Interviewer: How does a binder cover a site where exposed hydrophobic side chains lie among aspartates that are costly to take out of water? That is the problem posed by this translation elongation factor IF5A C-terminal domain-containing protein from Carya illinoinensis.

The target sequence is: MDQVPHVSRTGDQLIDISEDGFVSLLMDNGDTKDDLRLPTDDNLLGKIKDGFGEGKDLVLSVMSAMWEERICALKDIGPKN

The starting binder, a nanobody, is: EVQLVESGGGLVQAGGSLRLFCAASGFISASHWSSWLRQAPGKRREWVALISRRSRPVYADSVKDRFTISRDNAKNTVSLQMNSLKPEDTAIYFCARDDGRRGRTYIDNYKYWGQGTQVTVSS

A model of the two together, with the target as the first chain:
Amino acid sequence: MDQVPHVSRTGDQLIDISEDGFVSLLMDNGDTKDDLRLPTDDNLLGKIKDGFGEGKDLVLSVMSAMWEERICALKDIGPKN
Amino acid sequence: EVQLVESGGGLVQAGGSLRLFCAASGFISASHWSSWLRQAPGKRREWVALISRRSRPVYADSVKDRFTISRDNAKNTVSLQMNSLKPEDTAIYFCARDDGRRGRTYIDNYKYWGQGTQVTVSS
């Protein structure tokens, strides 16, 4: 029986960070998701907070595997609004 | 009881402008998002613009640089300024808000919706 690892990734736009450490994401079709926490990796966390605090458009890579989703990378940093 | 009511729609010539308003009655400011969506005859509903409490507004590519979403928390209203209107902007425009609960929100499944306001852009 072939076993193929299944990991999917999406690039979702960061639109908000809540006081309690959750992020709000916007997908291209207008769907939203706000139940993911900020990543625990200090380097990634710092880049996200700095970019968002400066008003930049951030696209985050969201990895889905099995029952878990997590922010795994900062995929793009757009110009300031 | 929470109710959203849109206003400001109408008939306008191409190149013109309209400003839509969305007023909430009885609404608690627990929402994370306010969105404008639109539906043209025979088409699927599409997302137009979104504004959250804390971040910049976000727009669909088709309306970017022509439309501006804004929020007045004191009046509990959200508005959509629509400039440089085109015939393809003709649609019923709906405002919608989430209920502030965490999770995925599909554009068809916002918790609170207005009845819609017609925008017709003639050539």

Designer: The structures here are predicted, and every effect on binding is a computed judgment of the interface, not a measurement. Numbering runs sequentially along each chain, without an antibody scheme.

Interviewer: The starting design is our baseline. Does W33E, in CDR1, improve predicted binding, or is it a liability?

Designer: It's a liability. The binder's Trp33 rests against the target's Ile15, Ser24 and Thr32, while the variant cannot be placed reliably. Glutamate probably sacrifices that packing and brings negative charge near the target's Asp34.

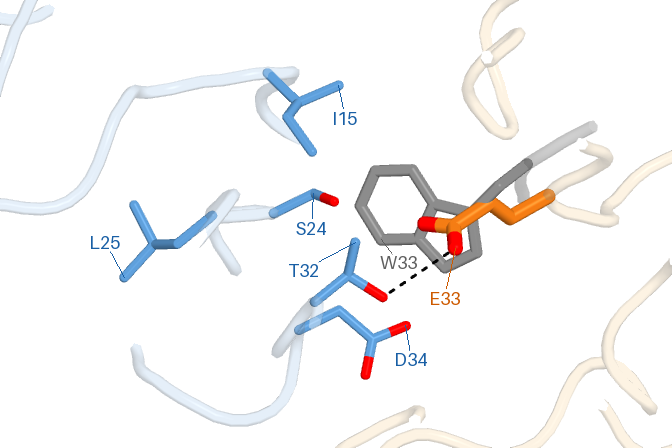
W33E near target Ile15, Ser24, Thr32 and Asp34, with the old side chain gray, the new one orange and target residues blue. The close-ups each come from a single predicted structure, whose polar contacts are dashed; the description keeps to bonds found in a majority of the models.

Interviewer: True or false: R102K, in CDR3, is predicted to outperform the baseline.

Designer: False, it underperforms. Arg102 forms a salt bridge with the target's Asp20, lies against Phe22, Asp34 and Asp35, and hydrogen-bonds to the Asp34 backbone. Lysine leaves the binding geometry uncertain, suggesting that positive charge alone is not enough.

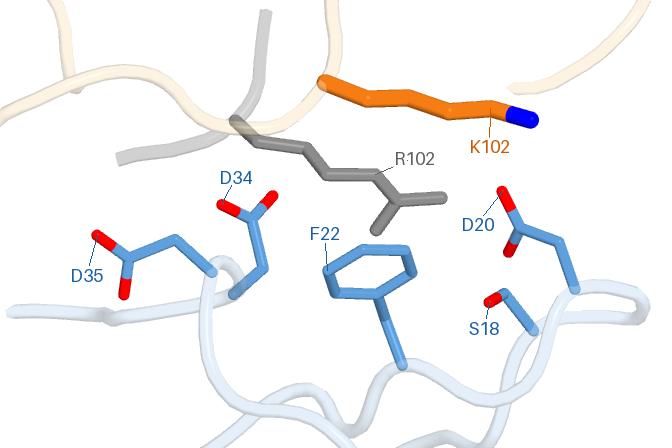
R102K, overlaid on the earlier pose, near target Asp20, Phe22 and Asp34.

Interviewer: What happens to predicted affinity with R56I, in CDR2?

Designer: It falls. Arg56 touches the target's Gly55, hydrogen-bonds to the Lys56 backbone and pairs with Asp57. An isoleucine side chain can make neither polar interaction, which may be why no dependable complex emerges.

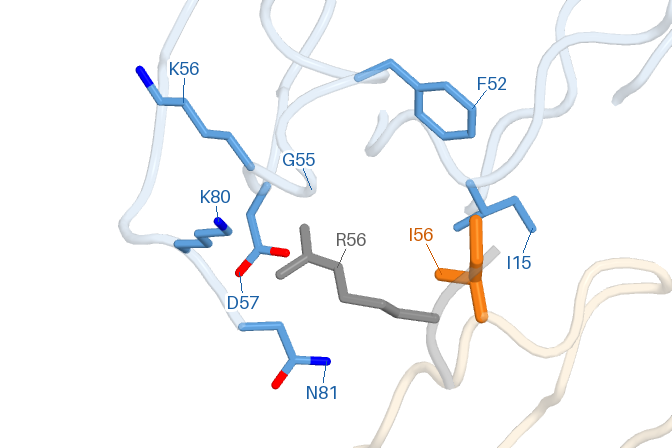
R56I, overlaid on the earlier pose, near target Gly55, Lys56 and Asp57.

Interviewer: Does S52R, also in CDR2, help or hurt modelled binding?

Designer: It hurts badly. Ser52 only grazes the target's Ile15 and Asp16, and the variant has no convincing placement. Despite the nearby acid, there may be too little room for arginine.

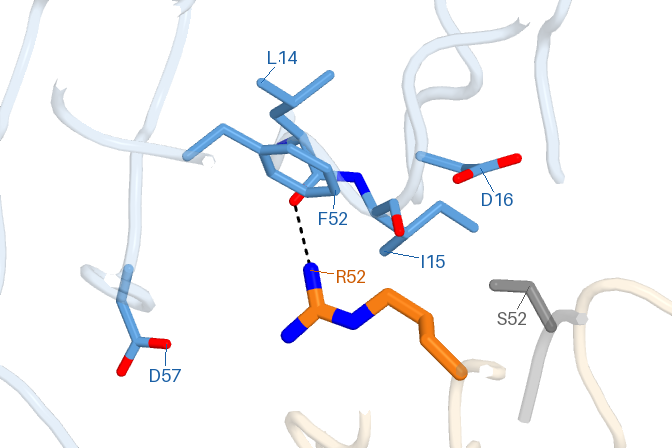
S52R near target Ile15, Asp16 and Phe52.

Interviewer: True or false: R102M should bind better than the baseline.

Designer: False, it is predicted to do far worse, with no trustworthy pose. Methionine is long and flexible, but it cannot reproduce arginine's salt bridge to the target's Asp20 and offers no flat group to Phe22. Either loss could contribute.

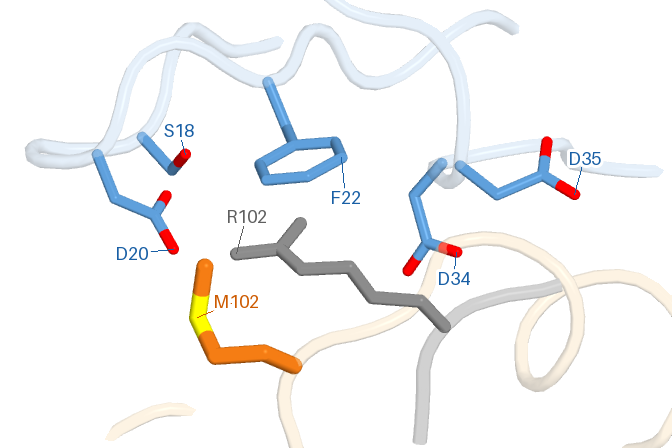
R102M, overlaid on the earlier pose, near target Asp20, Phe22 and Asp35.

Interviewer: How does computed affinity respond to V58F, in CDR2?

Designer: It rises, and this variant becomes the baseline. Val58 reaches only the target's Leu26, whereas phenylalanine also covers Gln13 and Ile15, plausibly burying more of the hydrophobic patch. Elsewhere, the binder's Arg53 gains a salt bridge to target Asp16, and its Arg104 switches from target Asp31 to Glu69, coming close to the like-charged Lys33.

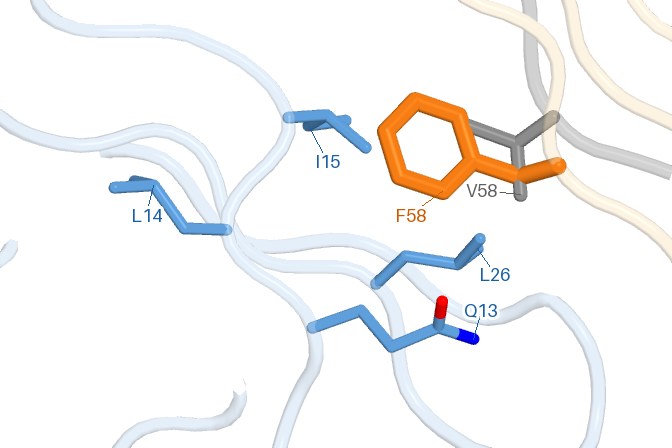
V58F near target Gln13, Ile15 and Leu26.

Interviewer: Is R101I, in CDR3, a predicted improvement or a liability?

Designer: A liability. Either side chain only brushes the target's Asp34, but the binder shifts. Its Arg102 and Gly103 lose hydrogen bonds to the Asp34 backbone, and new bonds from its Asn109 to target Thr32 apparently fail to compensate.

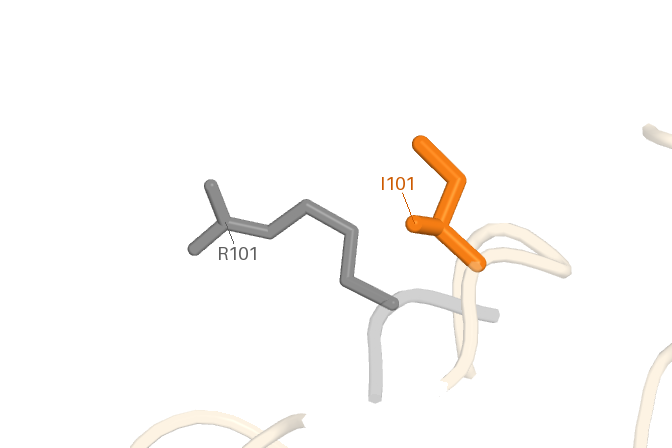
R101I, with no target residue close enough to draw.

Interviewer: True or false: A30S, in CDR1, is expected to beat the baseline.

Designer: False, the prediction is far worse. Neither residue keeps contact with the target. The binder's Phe58 leaves target Leu26, and its Ile107 backbone loses a hydrogen bond to target Asp31, but local contacts don't explain so large an effect.

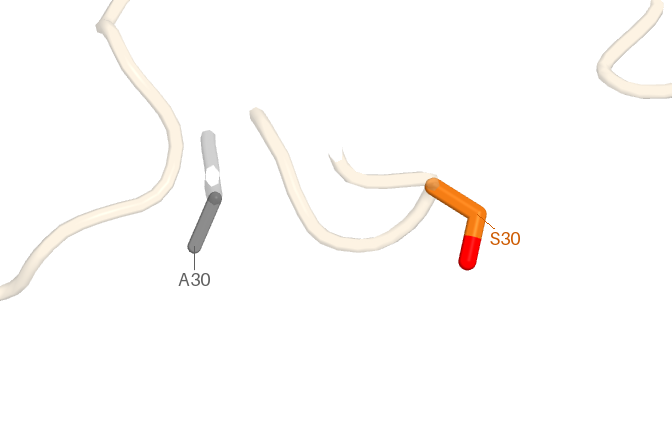
A30S, with the old binder overlaid on the new pose and no target residue nearby.

Interviewer: What happens to modelled affinity when D99G enters CDR3?

Designer: It rises, so D99G joins V58F in the baseline. Neither residue holds on to the target, so the effect is presumably indirect, through loop flexibility or reduced negative charge. The binder's Arg104 returns to target Asp31, leaving Glu69 and Lys33, although its Tyr110 loses a hydrogen bond to the target's Gly30 backbone.

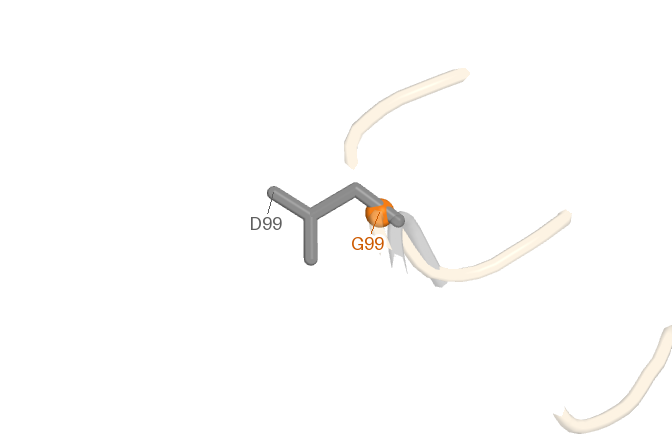
D99G, with no target residue close enough to draw.

Interviewer: Does R53S, in CDR2, improve predicted binding or weaken it?

Designer: Neither, so the baseline stays. The salt bridge to the target's Asp16 gives way to a glancing contact, and the binder's Arg56 loses a hydrogen bond to the target's Phe52 backbone. Both appear dispensable.

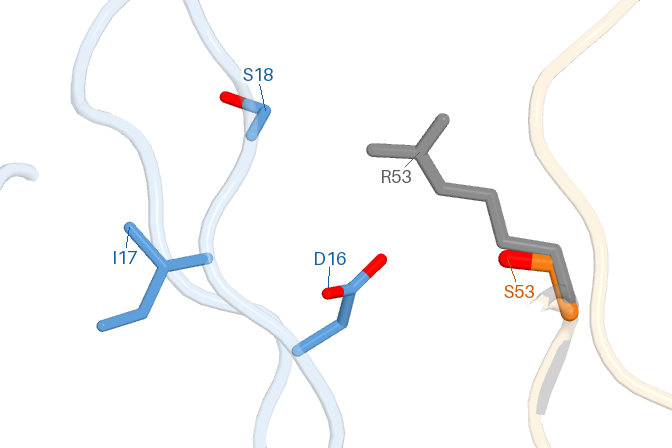
R53S near target Asp16, Ile17 and Ser18.

Interviewer: True or false: with Gly99 in place, R101I is predicted to outperform the baseline.

Designer: False, the two tie, and Arg101 stays. Both residues again just skim the target's Asp34, but this time the pose holds. The earlier penalty seems to depend on the surrounding loop.

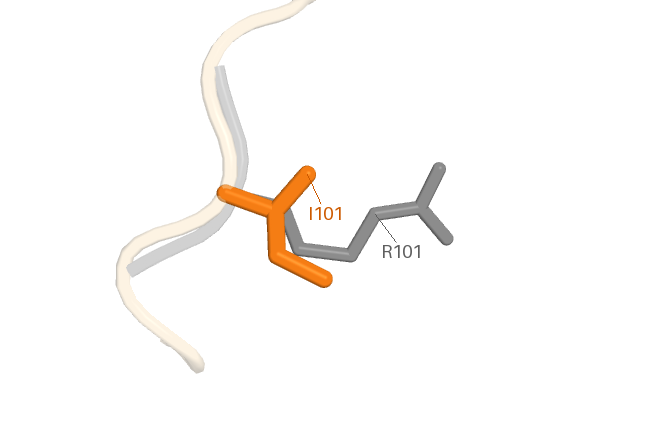
R101I, shown without target residues because none is close enough.

Interviewer: Where does expected affinity go with G103R, in CDR3?

Designer: Down. Arginine keeps glycine's backbone hydrogen bond to the target's Asp34, adds one to that residue's backbone and touches Asp35. However, the binder's Arg102 loses its bond to the Asp34 backbone, Arg104 its salt bridge to target Asp31, and Arg54 its packing against target Asp16. Those losses seem to outweigh the local gains.

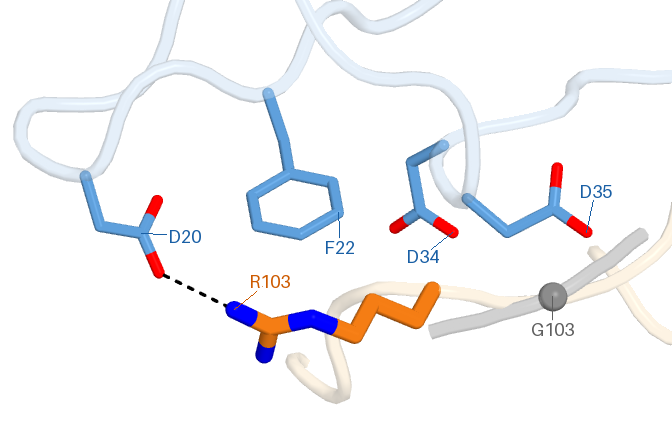
G103R near target Phe22, Asp34 and Asp35.

Interviewer: Does W33R improve computed binding, or is it a liability?

Designer: It improves it and is carried forward. In this baseline, Trp33 lies against the target's Ser24, Thr32 and Asp34. Arginine contacts Ile15 and Thr32 and forms a salt bridge with Asp34, so it probably supplies both packing and complementary charge. Meanwhile, the binder's Arg102 moves its packing from target Asp34 to Asp35, and its Gly103 loses a hydrogen bond to the Asp34 side chain.

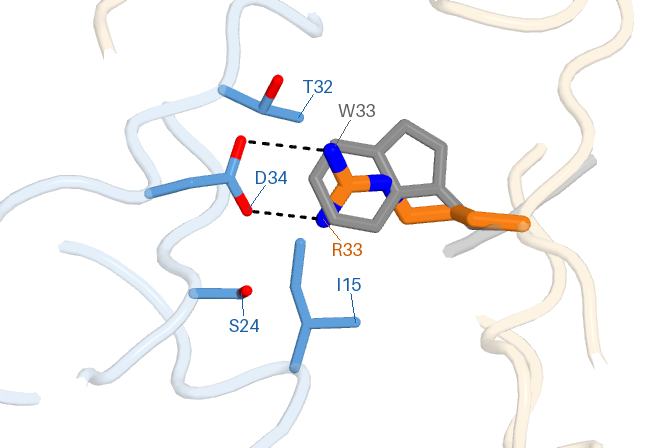
W33R near target Ile15, Ser24, Thr32 and Asp34.

Interviewer: True or false: R53S should outperform this new baseline.

Designer: False, the prediction is a tie, and Arg53 remains. Serine replaces packing and a salt bridge at the target's Asp16 with a hydrogen bond. The binder's Arg54 also pairs with Asp16, which may make the charge at 53 redundant.

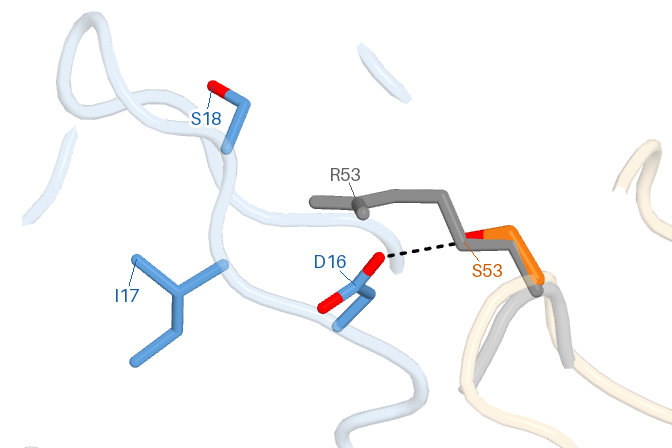
R53S beside target Asp16, Ile17 and Ser18.

Interviewer: What happens to predicted affinity with R53K?

Designer: It holds steady, leaving the baseline unchanged. Lysine keeps the charge but hardly reaches the target's Asp16. This again suggests that arginine's salt bridge here adds little, perhaps because pairing charges only just repays the cost of removing their water.

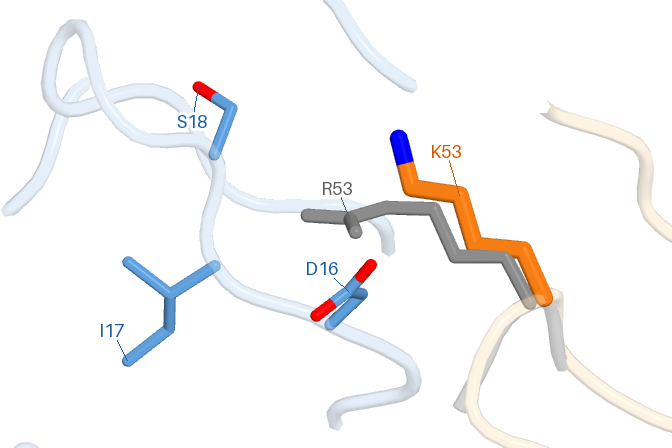
R53K near target Asp16, Ile17 and Ser18.

Interviewer: Is G103T a help or a hindrance to modelled binding?

Designer: A hindrance. Gly103 makes a backbone-to-backbone hydrogen bond with the target's Asp34, whereas threonine only grazes Lys33, Asp34 and Asp35. The binder's Arg102 also loses its bond to the Asp34 backbone, as with G103R. This stretch of loop probably fits best without a side chain at 103.

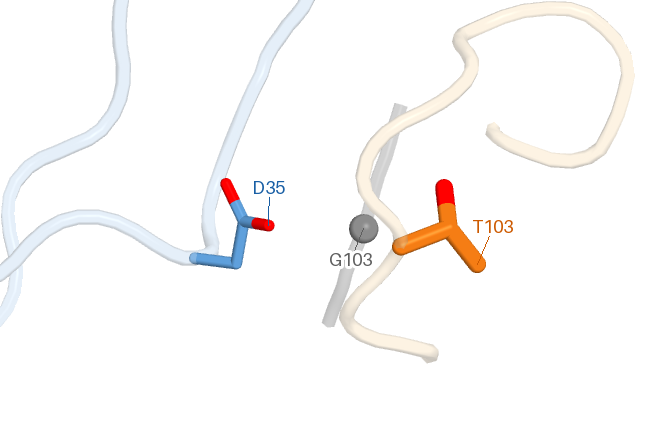
G103T near target Asp35.

Interviewer: True or false: R33V is expected to bind better than the baseline.

Designer: False, it should bind less well. Valine makes no lasting contact, giving up the target's Ile15, Thr32 and Asp34, and the binder's Arg53 lets go of target Asp16. Valine is likely too short to reach the surface that tryptophan and arginine both touch.

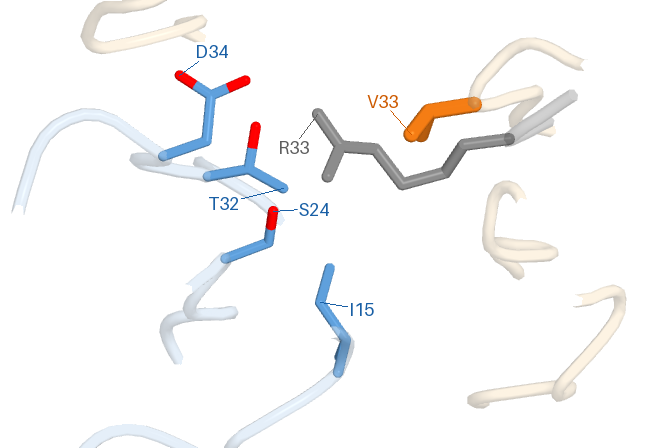
R33V near target Ile15, Thr32 and Asp34.

Interviewer: What does R102F do to computed affinity?

Designer: It stays about level, so Arg102 is kept. Phenylalanine loses the salt bridge to the target's Asp20 and the hydrogen bond to the Asp34 backbone, yet sits against Phe22, Asp34 and Asp35. Given lysine and methionine, a flat group may matter more than charge, although those variants come from a different baseline.

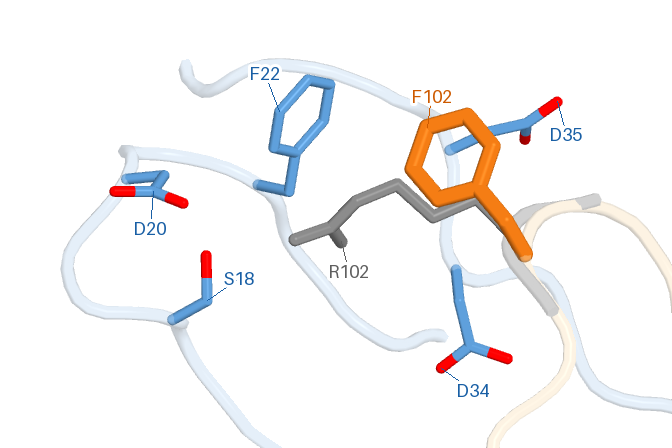
R102F near target Asp20, Phe22, Asp34 and Asp35.

Interviewer: Which design comes out best overall?

Designer: The one combining V58F, D99G and W33R. It is predicted to bind far better than the start, though confidence in its interface is only moderate.

Its sequence is: EVQLVESGGGLVQAGGSLRLFCAASGFISASHRSSWLRQAPGKRREWVALISRRSRPFYADSVKDRFTISRDNAKNTVSLQMNSLKPEDTAIYFCARDGGRRGRTYIDNYKYWGQGTQVTVSS

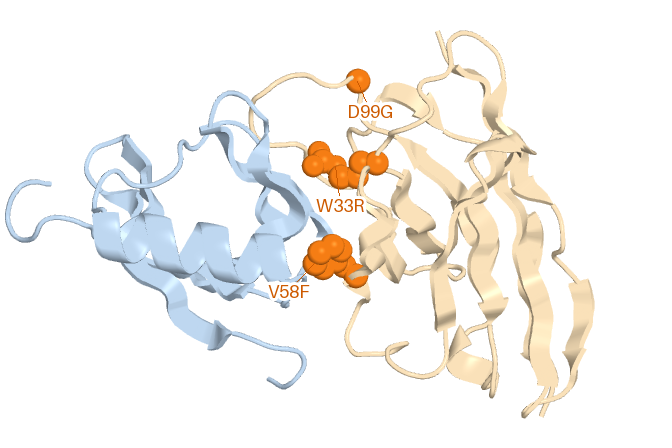
The final complex, with the target pale blue, the binder pale orange and side chains that differ from the start as orange spheres.

Interviewer: So what does this target want from a binder?

Designer: The predictions favor hydrophobic cover for the target's Ile15 and Leu26, with an aromatic ring at binder position 58 alongside Trp47 and Leu50. They also favor well-placed arginines: at 33, reaching target Asp34, and at 56, where isoleucine does worse. The binder's Arg54 engages target Asp16, although no variant tests it.

In CDR3, they favor a flat side chain at 102 against target Phe22 and glycine at 99 and 103, with the loop's backbone hydrogen-bonding to target Asp31, Thr32 and Asp34. Binder position 53 is tolerant, while 101 depends on context.

They argue against an acidic or short residue at binder position 33, arginine at 52, lysine or methionine at 102, and added bulk at 103. Serine at 30 is also disfavored, even though that position has no steady contact with the target.